The binder covers a patch of the target made of a few strands, the edge of a helix, neighboring loops and a long stretch running out to the C-terminus. The target is a polymerase beta nucleotidyltransferase domain-containing protein from Desulfuromonadia, and the binder is a helical minibinder of 90 residues. Every structure and binding outcome here is computed, with nothing measured.

Target sequence: MIDISPKHLEEVRKILRQQLPHALIWAFGSRVTAKASEGSDLDLVVHSPDDEALPLGRAREAFRDSNLPFTVELLDWATIPEHFRHEILKNYVVIFPSEIPENLAG

Starting binder: MSEEEEIIEIAKELFRKYGSKFSENEKPEFYFIMNAVLAKLKGKGSKEEVIKYIEKRIKILEKIREEAPPEKQHPHLLELLKEYLERLKQ

In silico complex, binder last:
Amino acid sequence: MIDISPKHLEEVRKILRQQLPHALIWAFGSRVTAKASEGSDLDLVVHSPDDEALPLGRAREAFRDSNLPFTVELLDWATIPEHFRHEILKNYVVIFPSEIPENLAG
Amino acid sequence: MSEEEEIIEIAKELFRKYGSKFSENEKPEFYFIMNAVLAKLKGKGSKEEVIKYIEKRIKILEKIREEAPPEKQHPHLLELLKEYLERLKQ
């Protein structure tokens, strides 16, 4: 489904919880199309609840400072060209949120 | 029961009804939508604001359905959201 180890996926999700807790995050690119090597980037696109662009600088810094063995590239769904959106829609995996909201867990 | 509690309880009922049918893409989308609903309620948003948000999400998911392959579509989540909207408008 997504070509990263479960340990690395959980580290990615941990950073997303800390930096982009209200976003919906899709993975796309080589890690989803079975074309990744060990060093390939992890390509992520960010959706906000209000469909507006989000400031991604802190999230990018957090990923840059992490122990992950690949670069995490963050794109904002609101700002990318439509033809690129169509390409992403052909093959993506939803990786975040991964937890039920607390108020609904009961 | 307050209006906020009713909105949350209806969501819980519908998640129990539809949630086991959700694909890998549908669960995160539901969580994302409900995080936004809960944020509106904590900000003292009205039931009408929640209704408008759900209507918006339905339109977005239907647009994705037109463009995405079948395994990326949200059939059970769309059923849930349409029933949610119906219940909220009562």

Mutations are always in the binder, and each trial builds on the running best, initially the starting design.

Trial 1 is K12V+N35I+A36F. K12 rests against target L104 and N35 against target P101, while A36 grazes target P49. After these mutations, the binder is predicted to hold on more loosely than the running best does. V12 keeps its contact, I35 adds target H22 and P97, and F36 settles on P49. However, binder Y53 loses its hydrogen bond to the P49 backbone, and binder R57 its salt bridge to target D51. The added bulk may displace that loop.

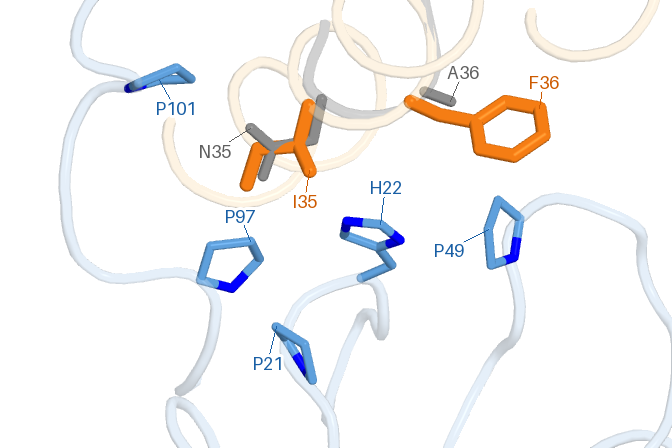
N35I and A36F near target H22, P49, P97 and P101, with old side chains in gray, new ones in orange and target residues in blue. The close-ups each come from a single predicted structure, whose polar contacts are dashed; the text counts only contacts that most of the models share.

Trial 2 is Y31R+F32G+P69G. On helix 2, Y31 lies along target P97 through P101, and F32 nestles among target H22, A23, L24, S48, P49 and P97. P69 brushes target L89 and K90. This variant is predicted to lose much of its affinity. R31 misses both prolines, G32 keeps almost nothing, G69 has no stable contact, and binder N25 leaves target V94. A few contacts form elsewhere, but probably cannot replace two well-packed aromatic rings.

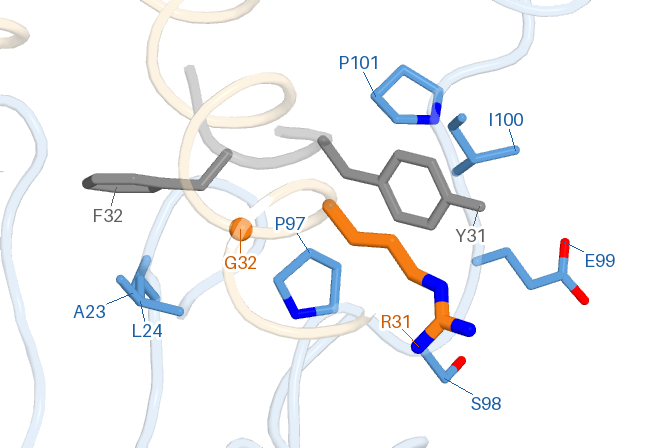
Y31R and F32G with target A23, L24 and P97 through P101.

Trial 3 is K72Q, in a binder loop. K72 leans on target Y92 and hydrogen bonds to its backbone. With this mutation, predicted affinity increases. Q72 makes the same contacts, so they don't explain the gain, though a neutral amide may be easier to bury than a charge. K72Q is carried forward.

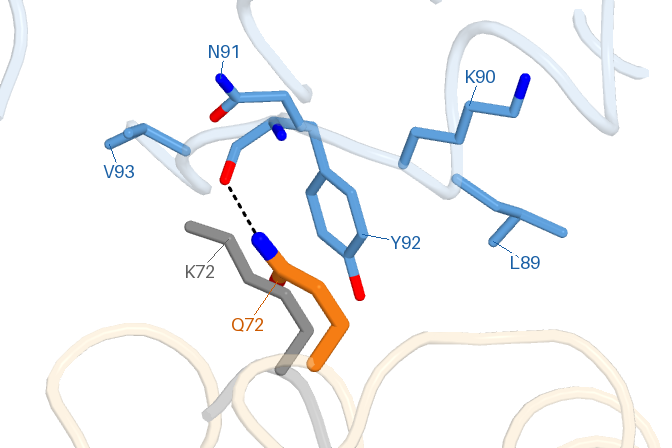
K72Q beside target L89 through V93.

Trial 4 is N25Y+N35S+L38H. N25 hydrogen bonds to the backbone of target Y92 and V94, N35 touches target P101, and L38 touches target N103. We'd expect binding on par with the running best's. Y25 gives up the V94 hydrogen bond but spreads over Y92, V93 and V94, S35 leaves P101, and H38 stays on N103. Gains and losses may cancel, and the mutations are not kept.

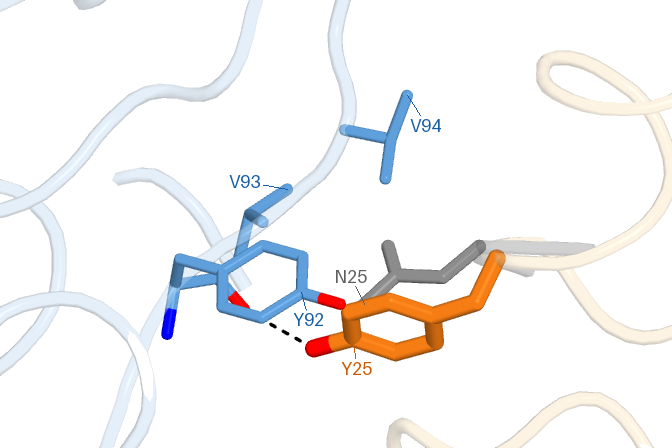
N25Y with target Y92, V93 and V94.

Trial 5 is F15Y, on helix 1, where F15 sits against target I100. After F15Y, the modelled binder holds on about as tightly as the running best does. Y15 keeps that contact, and its hydroxyl apparently adds nothing. F15 stays.

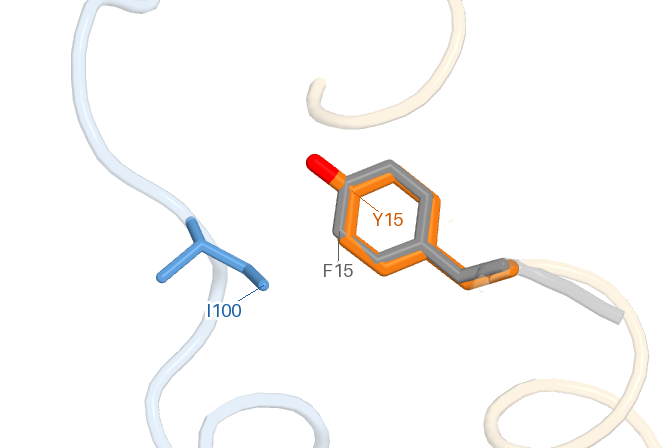
F15Y next to target I100.

Trial 6 is R16Y+P28M+R57Y. R16 has no lasting target contact, P28 rests on target V94 and P97, and R57 pairs with target D51. The variant is expected to keep roughly the affinity of the running best. Y16 still finds no partner, M28 adds target I95 and S98, and Y57 only skims target L24. Either the salt bridge is dispensable or the methionine compensates for it. None of these is kept.

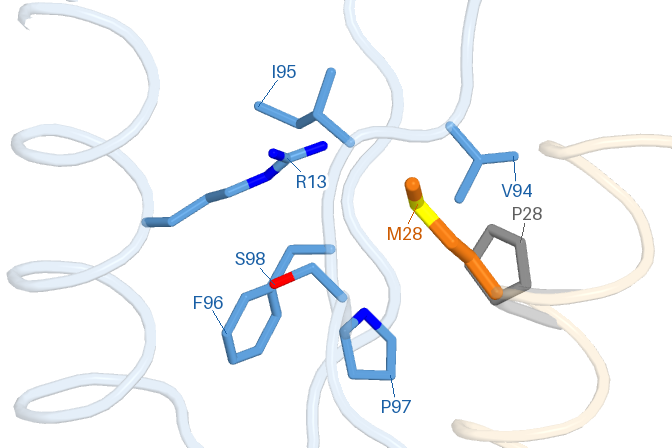
P28M with target V94 through S98.

Trial 7 is Y31W, replacing the ring that lies along target P97 through P101. In this case, predicted affinity stays put. W31 loses S98 but still covers both prolines, E99 and I100, suggesting that either flat aromatic face suits this stretch. Y31 remains.

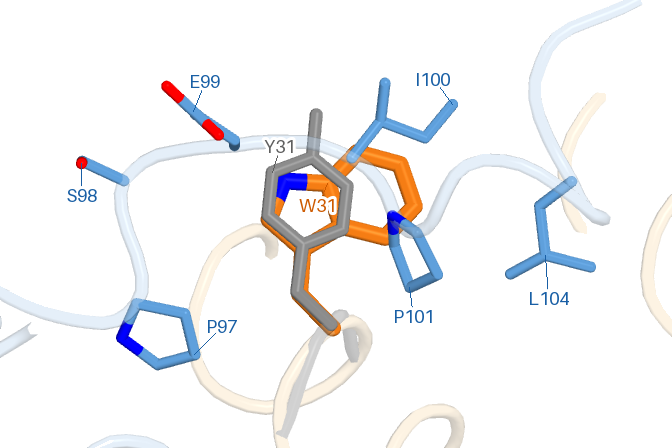
Y31W along target P97 through P101.

Trial 8 is F32V+K56R+Q72I. F32 fills the site around target L24 and P49, K56 forms a salt bridge with target D51, and Q72 hydrogen bonds to the target Y92 backbone. For this variant, we'd expect binding to be far weaker than the running best's. No reliable bound arrangement emerges, so there are no new contacts to read. Valine is much shorter than phenylalanine and isoleucine's side chain cannot hydrogen bond, so either could contribute.

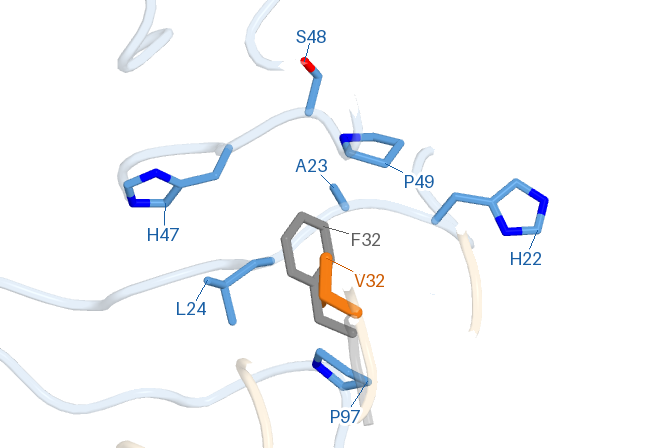
F32V among target H22, A23, L24, S48, P49 and P97.

Trial 9 is E67K, on helix 3, where E67 touches target H86. After E67K, the binder is predicted to grip about as tightly as the running best does. K67 keeps H86 and adds a salt bridge to target E82. Exposed ion pairs often gain little because both partners are already well hydrated, which may apply here. E67 stays.

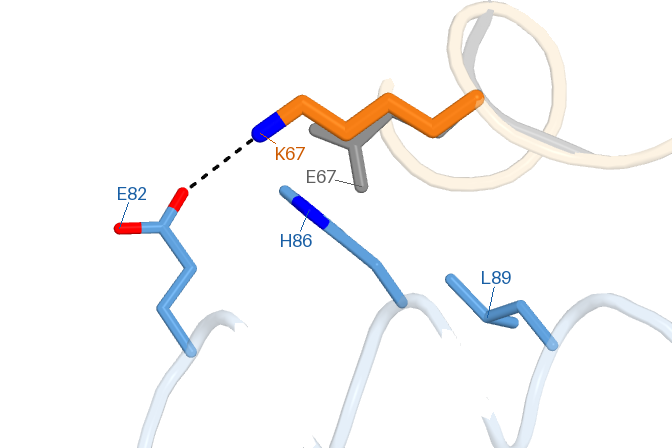
E67K near target E82, H86 and L89.

Trial 10 is I64R. I64 makes only glancing contact with target W26 and L89. The variant is predicted to match the affinity of the running best. R64 reaches both residues properly, but bringing a charge onto a hydrophobic patch may cancel the benefit. It is not kept.

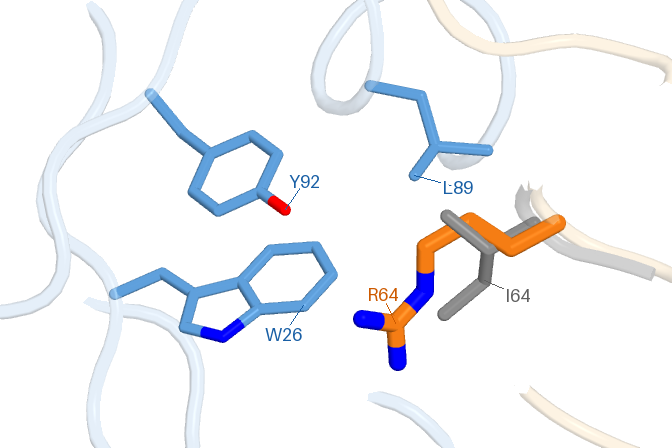
I64R with target W26, L89 and Y92.

Trial 11 is R16E, reversing the charge of a residue with no persistent target contact. Affinity will probably stay put, according to the prediction. E16 has no partner either, so its charge seems to matter little. R16 stays.

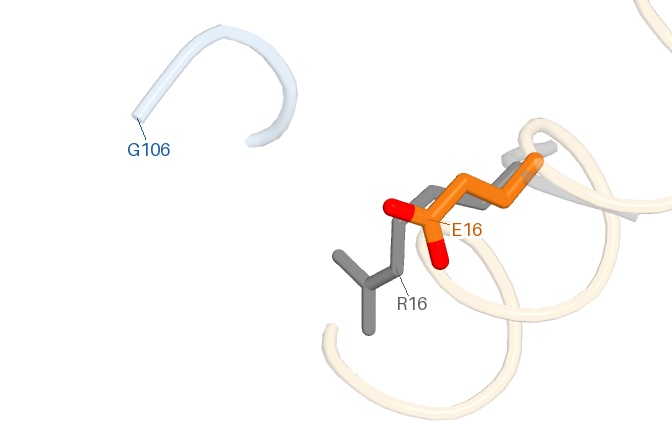
R16E near target G106.

Trial 12 is P28G, on helix 2, where P28 rests on target V94 and P97. We'd expect binding to be stronger than the running best's. G28 only brushes target L24, V94 and P97, and binder N35 loses target P101, so contacts don't account for the gain. Glycine may let the helix adjust or sit closer, although the tolerated methionine in trial 6 argues against simple crowding. P28G joins K72Q in the running best.

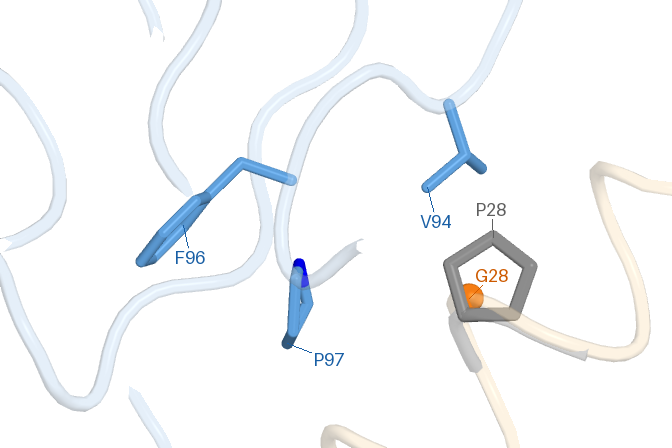
P28G beside target V94, F96 and P97.

Trial 13 is K12H+R16W+F32Y. K12 touches target L104, R16 now grazes target G106, and F32 sits among target A23, L24, S48, P49 and P97. After these mutations, the modelled binder holds on far more loosely than the running best does. H12 keeps L104 and W16 has no stable contact. Y32 hydrogen bonds to the S48 backbone but loses P49, while binder Y53 and R57 lose their bonds to target P49 and D51. The hydroxyl may push this loop aside, though F32Y is not tested alone.

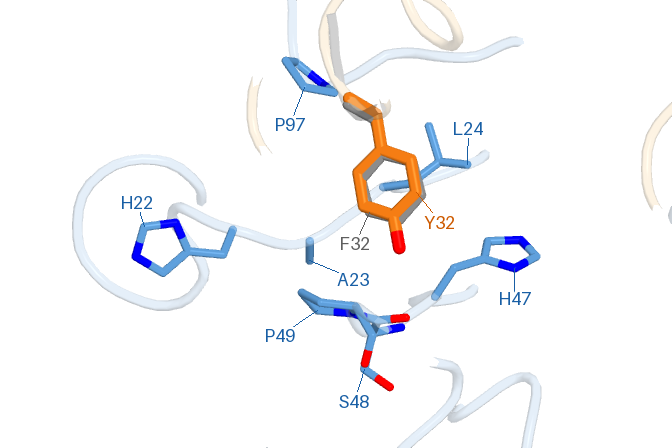
F32Y among target A23, L24, S48, P49 and P97.

Trial 14 is E66A, at a helix 3 position with no regular target contact. The variant is expected to retain the running best's affinity. A66 also stays clear of the target. Binder Y53 loses its hydrogen bond to target P49, so that bond alone probably doesn't explain trials 1 and 13. E66 stays.

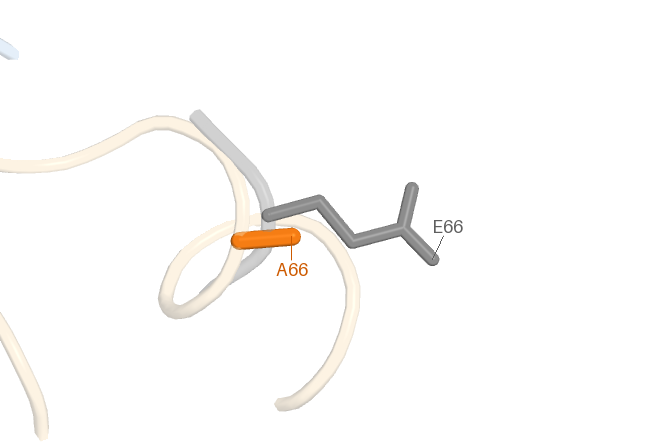
E66A, with no target residue close enough to be drawn.

Trial 15 is I8Y+N25I+Y31R. I8 skims target N103 and L104, N25 hydrogen bonds to the target backbone at Y92 and V94, and Y31 covers target P97 through P101. With this combination, predicted affinity drops sharply. Y8 makes fuller contact, but I25 loses both hydrogen bonds, and R31 leaves P101 despite bonding to the P97 backbone. Both sets containing Y31R fare badly, which suggests that the ring matters without isolating it.

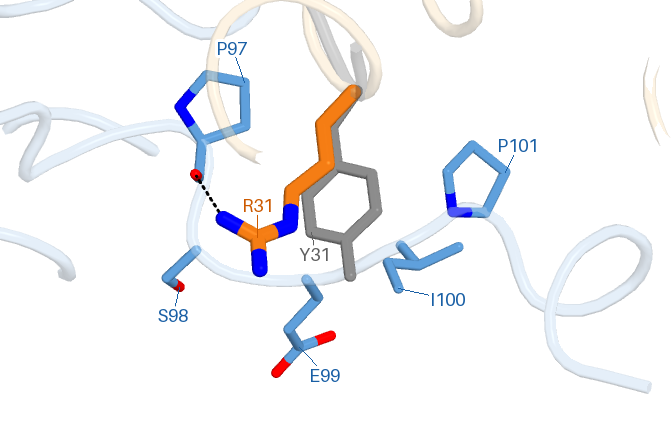
Y31R along target P97 through P101.

Trial 16 is G28D+E29M+Q72K. G28 brushes target L24, V94 and P97, E29 brushes L24, and Q72 bonds to the target Y92 backbone. We'd expect binding to be much weaker than the running best's. D28 contacts P97 and makes a backbone hydrogen bond with target S98, M29 meets L24, and K72 keeps the Y92 contacts. Elsewhere, binder F15 leaves target I100 and binder N25 rearranges. Undoing both earlier gains is a likely cause, perhaps worsened by a charge at 28.

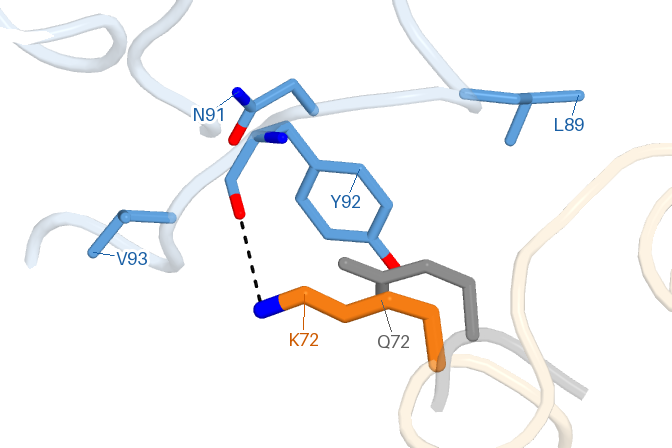
Q72K beside target L89, N91, Y92 and V93.

Trial 17 is E29T+I64M+H74N. E29 grazes target L24, I64 now rests on target L89, and H74 grazes target Y92. After these mutations, the binder is predicted to hold on more tightly than the running best does. T29 and N74 remain peripheral, while M64 spans target W26, W77 and L89. Methionine offers reach without arginine's charge, a plausible fit for this patch, but the credit belongs to the set. All three are carried forward.

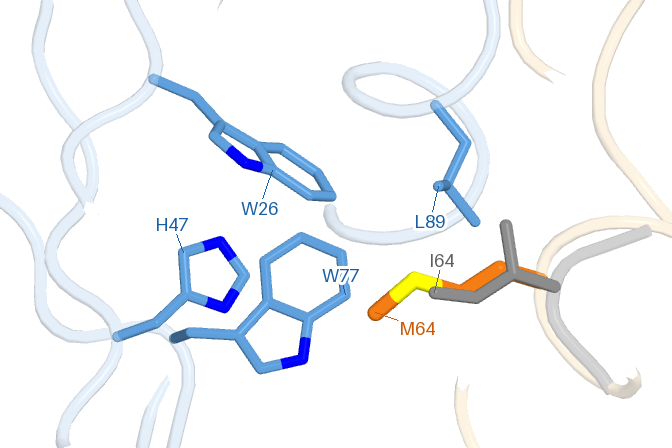
I64M with target W26, W77 and L89.

Trial 18 is G28A, adding a methyl group where G28 lightly meets target L24, V94 and P97. The variant is predicted to lose affinity. A28 presses on V94 and binder N35 regains target P101, but binder N25 loses its hydrogen bond to the target Y92 backbone. The methyl may nudge the helix out of the position glycine allows. G28 stays.

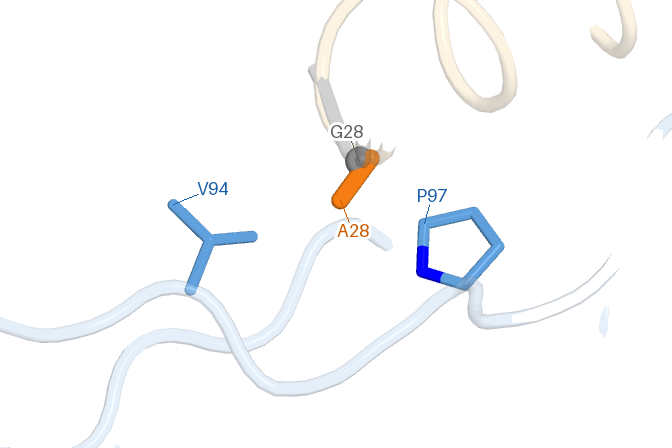
G28A beside target V94 and P97.

The overall best is the trial 17 design, carrying P28G+E29T+I64M+K72Q+H74N. It is predicted to bind far better than the starting design, with a confidently modelled interface.

Final binder: MSEEEEIIEIAKELFRKYGSKFSENEKGTFYFIMNAVLAKLKGKGSKEEVIKYIEKRIKILEKMREEAPPEQQNPHLLELLKEYLERLKQ

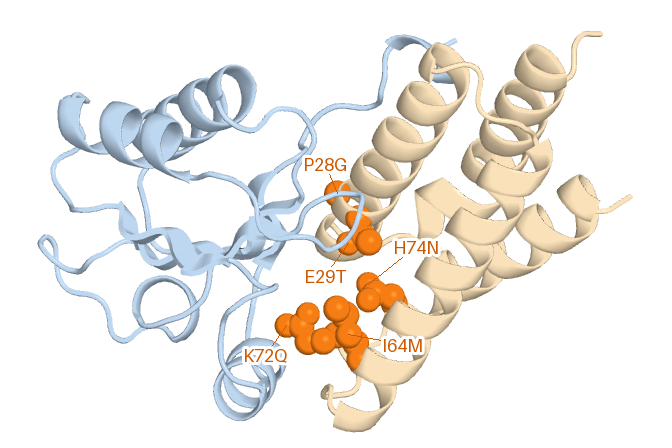
The whole final complex, with the target in pale blue, the binder in pale orange and side chains that differ from the start as orange spheres.

For this target, the predictions favor an aromatic pair on binder helix 2: tyrosine or tryptophan at 31 along target P97 through P101, and phenylalanine at 32 between target L24, P49 and P97. They favor glycine at 28, glutamine at 72 against target Y92, and probably methionine at 64 across target W26, W77 and L89. Binder N25 hydrogen bonds to the target strand, F15 (or tyrosine) covers target I100, and K56 and R57 pair with target D51, though R57 may be replaceable.

The predictions argue against alanine at 28 and lysine at 72. On the evidence of combined mutations, they also discourage replacing F32, using arginine at 31 or aspartate at 28, and adding bulk at 35 and 36. Reversing the charge at 16 or 67 brings no predicted gain, and extra contacts alone are a poor guide to improvement.